Scientist: The target is chromosome partition protein Smc from Bacteroidales.

Target sequence: MGSYEKTMADLSEMKSRFQSGFSSSDRLLLDRLHRLIYGSEITNTGCSDCYRDAYVMIYNKLKTDKEMPKAPNYILKGGALIHPVGTSRFYTNPLPSDDIAEEFLSKFPQEVNKFAQLPVDWEDRVAAYKARKAEEARAKAEAEKKAEGENATTVNDSEAEELKTSLIEAGQQIESLRKDKEDLSTTVKTLIEEKAELTQKVEALNKLLAERAESESAGENSESEEVNNLQMELATAKAELEAAQAENEQLKLDNRALKAANTRLKNNSAKDAE

Starting binder: SKIEKILKKFKIVILKIMLRQVQILKRQIKRLSKDDDDDDDSEKIIKELEKEEKEVKKQLKKLE

Colleague: The structures and outcomes here are all model predictions, with no experimental test behind them.

Scientist: In the binder's first helix, F10 rests against the target's L205, E233 and A237, and I14 against its L198, K201 and V202. Would F10I/I14V bind any differently from the starting design?

Colleague: Yes, it is predicted to bind more strongly, and it becomes the current lead. I10 keeps the target's L205 and E233 and trades A237 for L230 and L234, while V14 keeps K201 and V202. Smaller branched side chains may nest better among these leucines, though neither mutation can be credited separately.

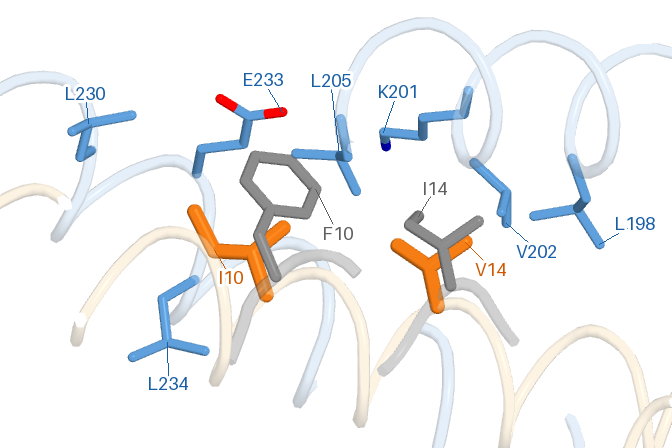
F10I/I14V, with old side chains in gray, new ones in orange and target residues in blue, including V202, L205, L230 and L234. These views use one predicted model apiece and draw its polar contacts as dashes; the description keeps to bonds found in a majority of the models.

Scientist: Binder I3 lies against the target's R212, E223, E226 and L230, and binder M18 against L198 and T199. If we introduce I3Y/M18I, should we expect an improvement?

Colleague: No, expect a steep decline, with no reliable bound arrangement predicted. Tyrosine may be too bulky at 3, or isoleucine's early branching may fit poorly at 18. The pair doesn't tell us which.

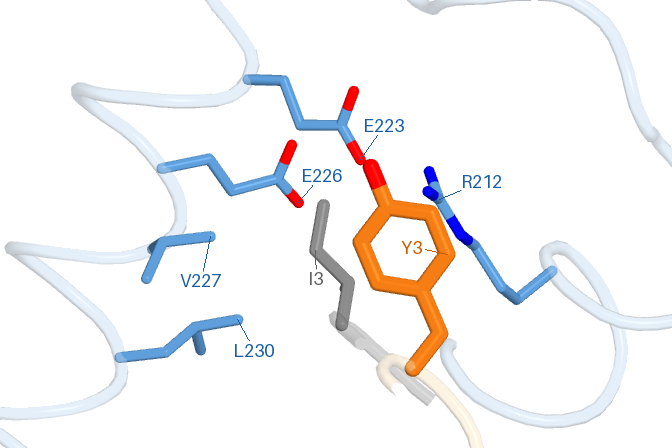
I3Y overlaid on the lead's pose, near target R212, E223, E226 and L230.

Scientist: The binder's L25 sits among target V188, L191, I192 and K195. Is the L25S variant a stronger binder than the current lead?

Colleague: No, it is predicted to be far weaker, and its place on the target becomes uncertain. Serine is short and polar, so it probably leaves bare the hydrophobic patch that leucine covers.

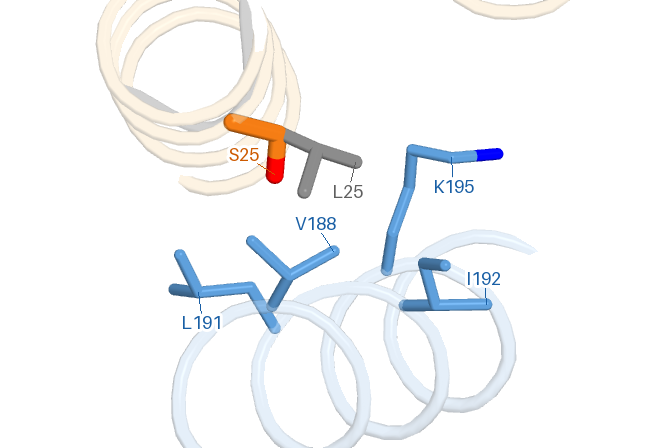
L25S superimposed on the lead's pose, with target V188, L191, I192 and K195.

Scientist: Binder K11 makes a hydrogen bond to the target's N206. What's the verdict on K11R?

Colleague: Favorable: predicted binding improves, and this is now the current lead. R11 keeps that bond and also lies along target L205 and L209. Arginine's longer reach plausibly lets it cover the leucines while its tip serves the asparagine. Farther along, binder V22 meets target K195 as L25 leaves it, and binder Q21 loses its hydrogen bond to target E194.

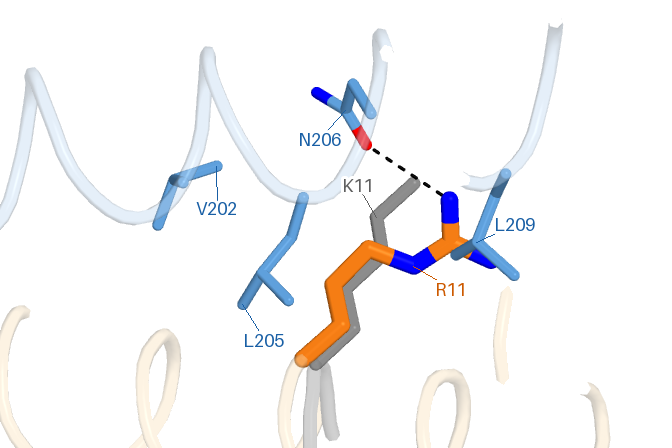
K11R beside target L205, N206 and L209.

Scientist: In this lead, binder I3 touches target R212, E226 and L230. Should I worry about what I3P does to binding?

Colleague: Yes, binding is predicted to worsen sharply, leaving no dependable model of the complex. Proline lacks isoleucine's reach and constrains the backbone, so it may lose the packing or distort the start of the helix.

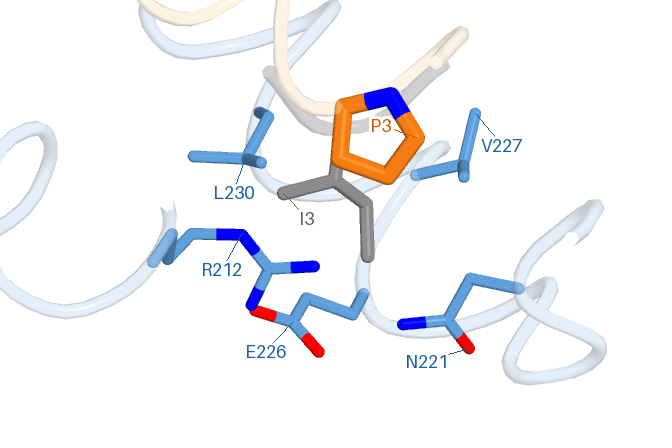
I3P placed on the lead's pose, near target R212, E226 and L230.

Scientist: Binder K34 only grazes the target's L258 and N262. Would K34E bind any differently from the current lead?

Colleague: No, essentially no differently in the predictions, so the lead stays. E34 makes no lasting contact with the target. This position seems too peripheral for a charge reversal to matter.

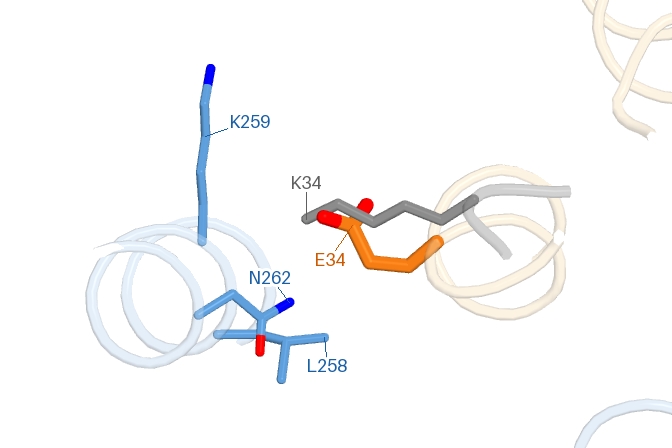
K34E with target L258, K259 and N262.

Scientist: The binder's S1 has no stable contact with the target, while its Q28 leans on target L251. Should we expect S1F/Q28E to improve things?

Colleague: No, expect a large decline, with no trustworthy placement of the binder. A negative charge beside leucine could be costly, since carboxylates prefer to stay in water. But the new phenylalanine at the binder's tip could also contribute.

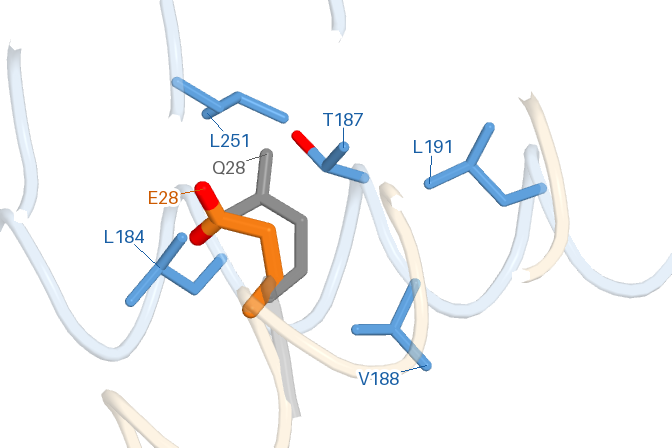
Q28E overlaid on the lead's pose, among target L184, L191 and L251.

Scientist: Binder I10 contacts target L205, E233 and L234, and binder R31 contacts L184. Is I10Y/R31T stronger than the current lead?

Colleague: No, it comes out much weaker in the prediction, without a well-defined complex. Tyrosine may crowd position 10, although the starting design accommodates phenylalanine there. Threonine may also be too short to replace arginine's contact, and I can't separate the effects.

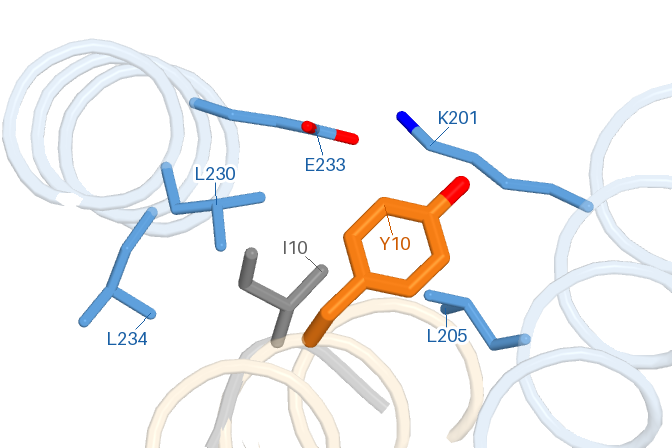
I10Y superimposed on the lead's pose, with target L205, E233 and L234.

Scientist: Binder R11 lies along target L205 and L209 and hydrogen-bonds to N206. What's the verdict on R11F?

Colleague: Unfavorable, with far weaker predicted binding and no convincing bound structure. Phenylalanine can't make that hydrogen bond, and its broad, rigid ring may not fit where a slender, flexible chain does.

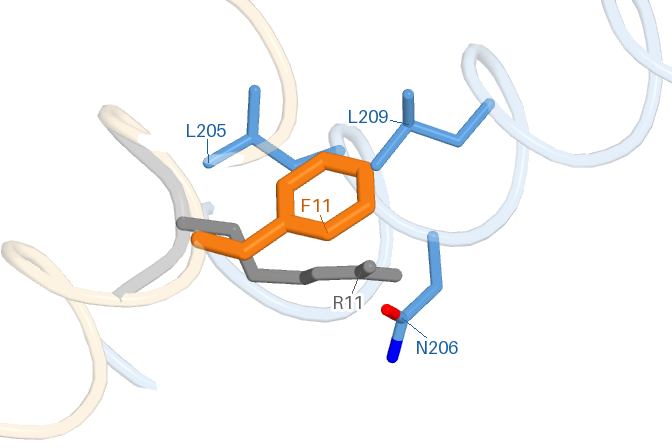
R11F placed on the lead's pose, beside target L205, N206 and L209.

Scientist: Binder K2 touches target V227, and R31 still touches target L184. Is K2Y/R31E any cause for concern?

Colleague: Yes, predicted binding falls a long way, and the binder's position is unresolved. Glutamate is shorter than arginine and oppositely charged, so it may sit badly against the leucine. Both variants that replace R31 do poorly, but each carries another mutation, so its importance is only a suspicion.

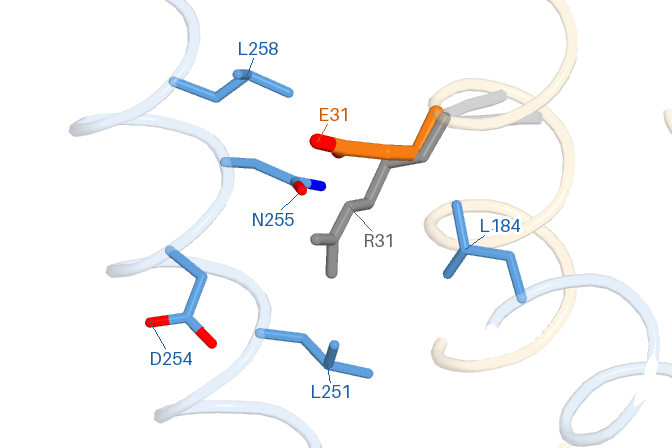
R31E overlaid on the lead's pose, near target L184, D254 and N255.

Scientist: Binder I24 is surrounded by target L191, A244, E247, N248 and L251. Would I24Y change how well it binds?

Colleague: Yes, it is predicted to bind more weakly, and we keep the current lead. Y24 holds those contacts except A244. Binder Q23 and R27 also lose their hydrogen bonds to target N248, and binder Q28 comes off target L251. The ring probably takes up too much room and displaces its neighbors.

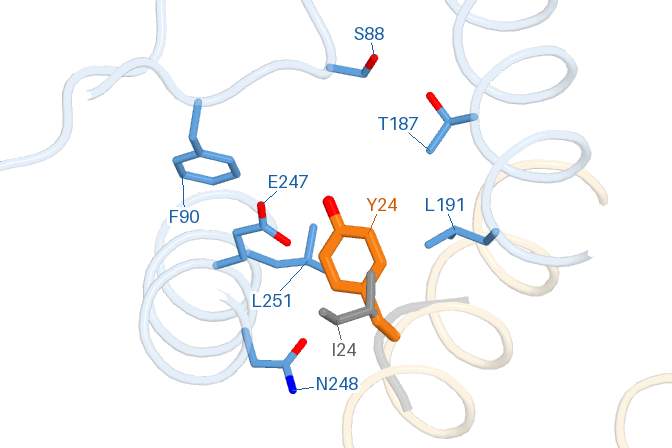
I24Y among target L191, E247, N248 and L251.

Scientist: Binder M18 rests on target L198 and T199, while binder Q21 just brushes L191, E194 and L198. If we introduce M18L/Q21K, should the binder improve?

Colleague: Yes, an improvement is expected, and this takes over as the current lead. K21 forms a salt bridge with target E194 and lies against L198, while L18 contacts target K195 and L198. Binder L25 regains target K195, and L49 on the binder's second helix reaches it too. Charge pairing and closer packing could both help, but their shares are unknown.

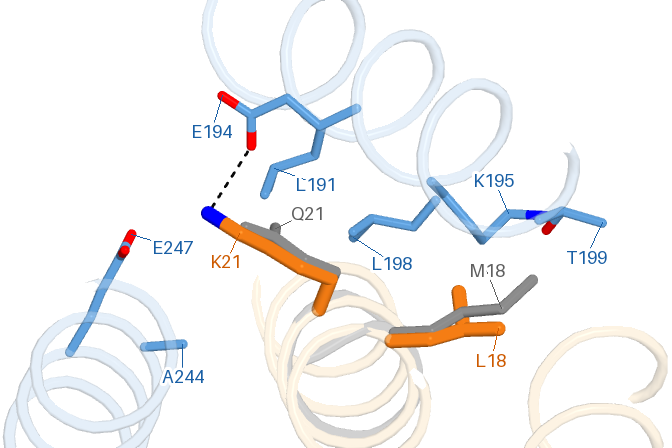
M18L/Q21K with target E194, K195, L198 and T199.

Scientist: Binder I3 still meets target R212, E226 and L230. On this background, is the I3P variant stronger than the current lead?

Colleague: No, it is predicted to be far weaker here too, with no settled binding mode. The changes at 18 and 21 apparently can't offset what proline costs at this end of the helix.

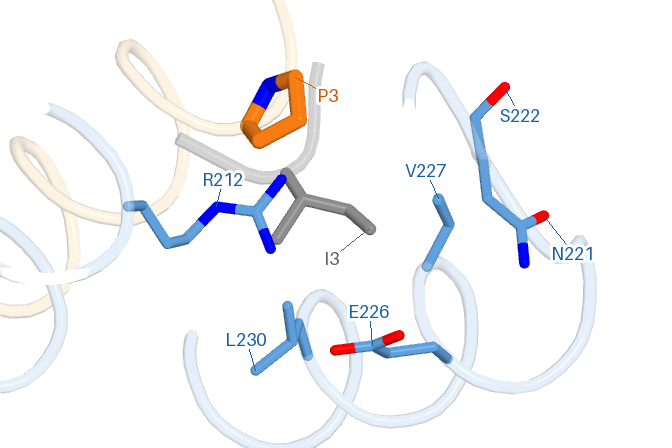
I3P superimposed on the lead's pose, with target R212, E226 and L230.

Scientist: What's the verdict on I3P/V13A, which changes that same isoleucine along with binder V13, a neighbor of target A237, K238 and L241?

Colleague: Unfavorable: computed binding is much weaker, and the complex can't be placed reliably. Alanine could give up some packing, but I3P alone already causes a large drop, so this round says little about V13A.

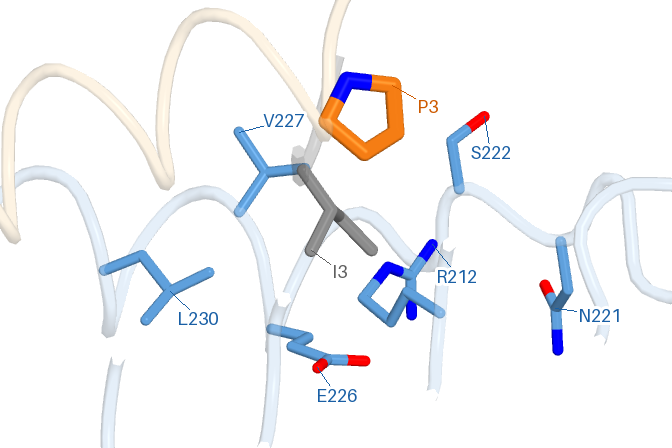
I3P placed on the lead's pose, beside target R212, E226 and L230.

Scientist: Binder K34 now has only glancing contact with target K259 and N262. Should I worry about K34F?

Colleague: No, it seems to leave predicted binding alone, and the lead is unchanged. F34 settles against target L258 and N262. Binder R27 gains a backbone hydrogen bond with target N255 and no longer sits close to the like-charged K252. Those contacts look helpful, and they don't explain the absence of a gain.

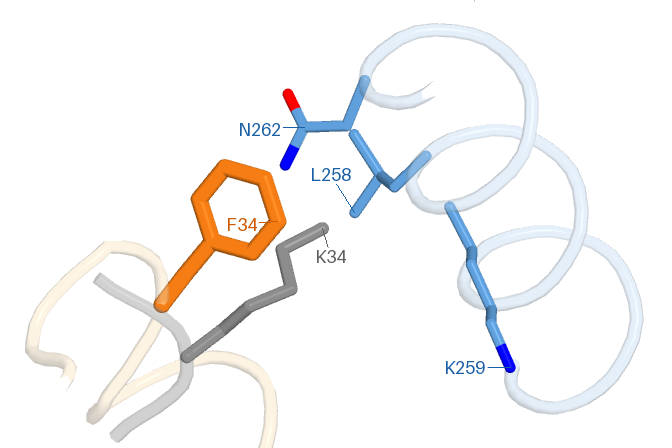
K34F beside target L258, K259 and N262.

Scientist: Binder R11 has its contacts with target L205, N206 and L209, and binder R20 lies against A244 and Q245. Would R11L/R20I bind any differently?

Colleague: No, it is predicted to be about level, so it isn't carried forward. L11 touches target V202 and L205 without the N206 bond. I20 keeps arginine's partners and adds target N248, while binder Q23 loses its hydrogen bond there. So the bond at 11 is dispensable in this pairing. Shape may be phenylalanine's larger problem, unless R20I is compensating here.

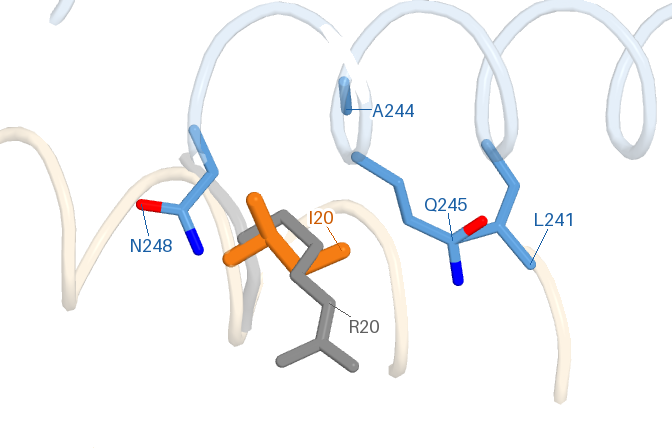
R20I with target A244, Q245 and N248.

Scientist: Binder E4 sits near target E216, another negative charge, and I24 contacts target L191, A244, E247, N248 and L251. Should we expect E4I/I24M to help?

Colleague: No, expect no meaningful change, so the lead stands. I4 removes the like-charge pairing and touches target R212, while M24 keeps all of isoleucine's partners. Flexible methionine probably adapts where tyrosine can't, and the repulsion at 4 may be mild to begin with.

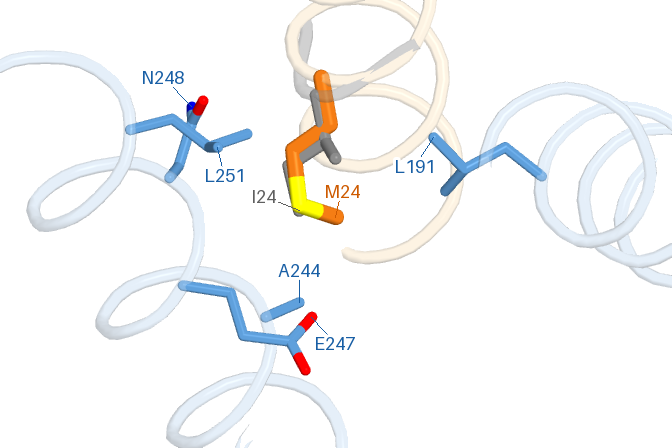
I24M among target L191, A244, E247, N248 and L251.

Scientist: Binder I17 sits against target L198, A237, E240 and L241, with I24 placed as before. Is I17T/I24M stronger than the current lead?

Colleague: No, the two are predicted to be equivalent. T17 keeps only target L198 and L241, M24 lacks the A244 contact, and binder I10 slips off target L230. Threonine's branched shape may preserve the packing that matters most, though the contacts alone don't explain why these losses are tolerated.

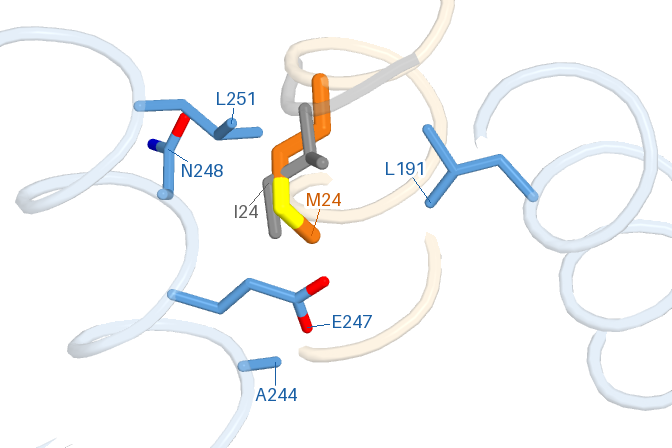
I24M with target L191, A244, E247, N248 and L251.

Scientist: Which design comes out best overall?

Colleague: The lead from round twelve, carrying F10I/K11R/I14V/M18L/Q21K. It is predicted to bind far better than the starting design, with a confidently modelled interface.

Final binder: SKIEKILKKIRIVVLKILLRKVQILKRQIKRLSKDDDDDDDSEKIIKELEKEEKEVKKQLKKLE

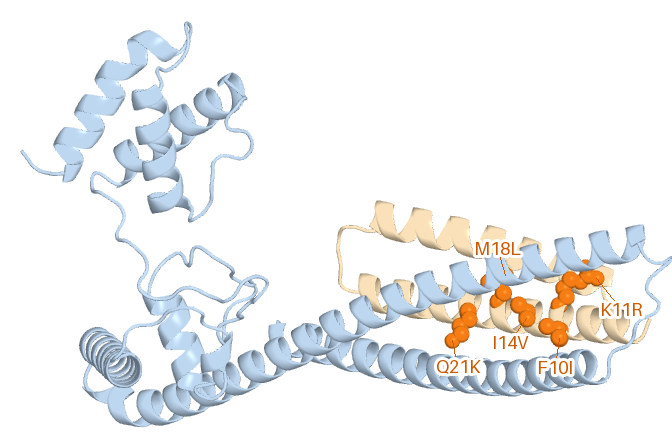
The whole final complex, with the target in pale blue, the binder in pale orange and side chains that differ from the start as orange spheres.

Scientist: So what does this target want from a binder?

Colleague: The predictions favor a long helix laying a hydrophobic stripe along the target's helical stretches, roughly K181 to R212 and E226 to N255. The clearest needs are at binder positions 3 and 25, where isoleucine against target L230 and leucine against target V188, L191 and I192 do far better than proline and serine, respectively. Between them, medium-sized aliphatic residues are favored: I10, V14 and L18, each introduced as part of a pair, and isoleucine or methionine at 24. Binder I6, L7 and L32 also line the interface, but are never varied.

Along the edges, the predictions favor long, positively charged side chains that both pack and make polar contacts: binder R11 with target N206, and probably binder K21 with target E194. Position 34 tolerates very different residues, and 4, 17 and 20 look forgiving in the combinations tried.

The mutations to avoid are proline at 3, serine at 25, phenylalanine at 11 and tyrosine at 24. Tyrosine at 3 or 10, glutamate at 28 and replacing R31 are also suspect, though their predicted penalties appear only alongside other mutations.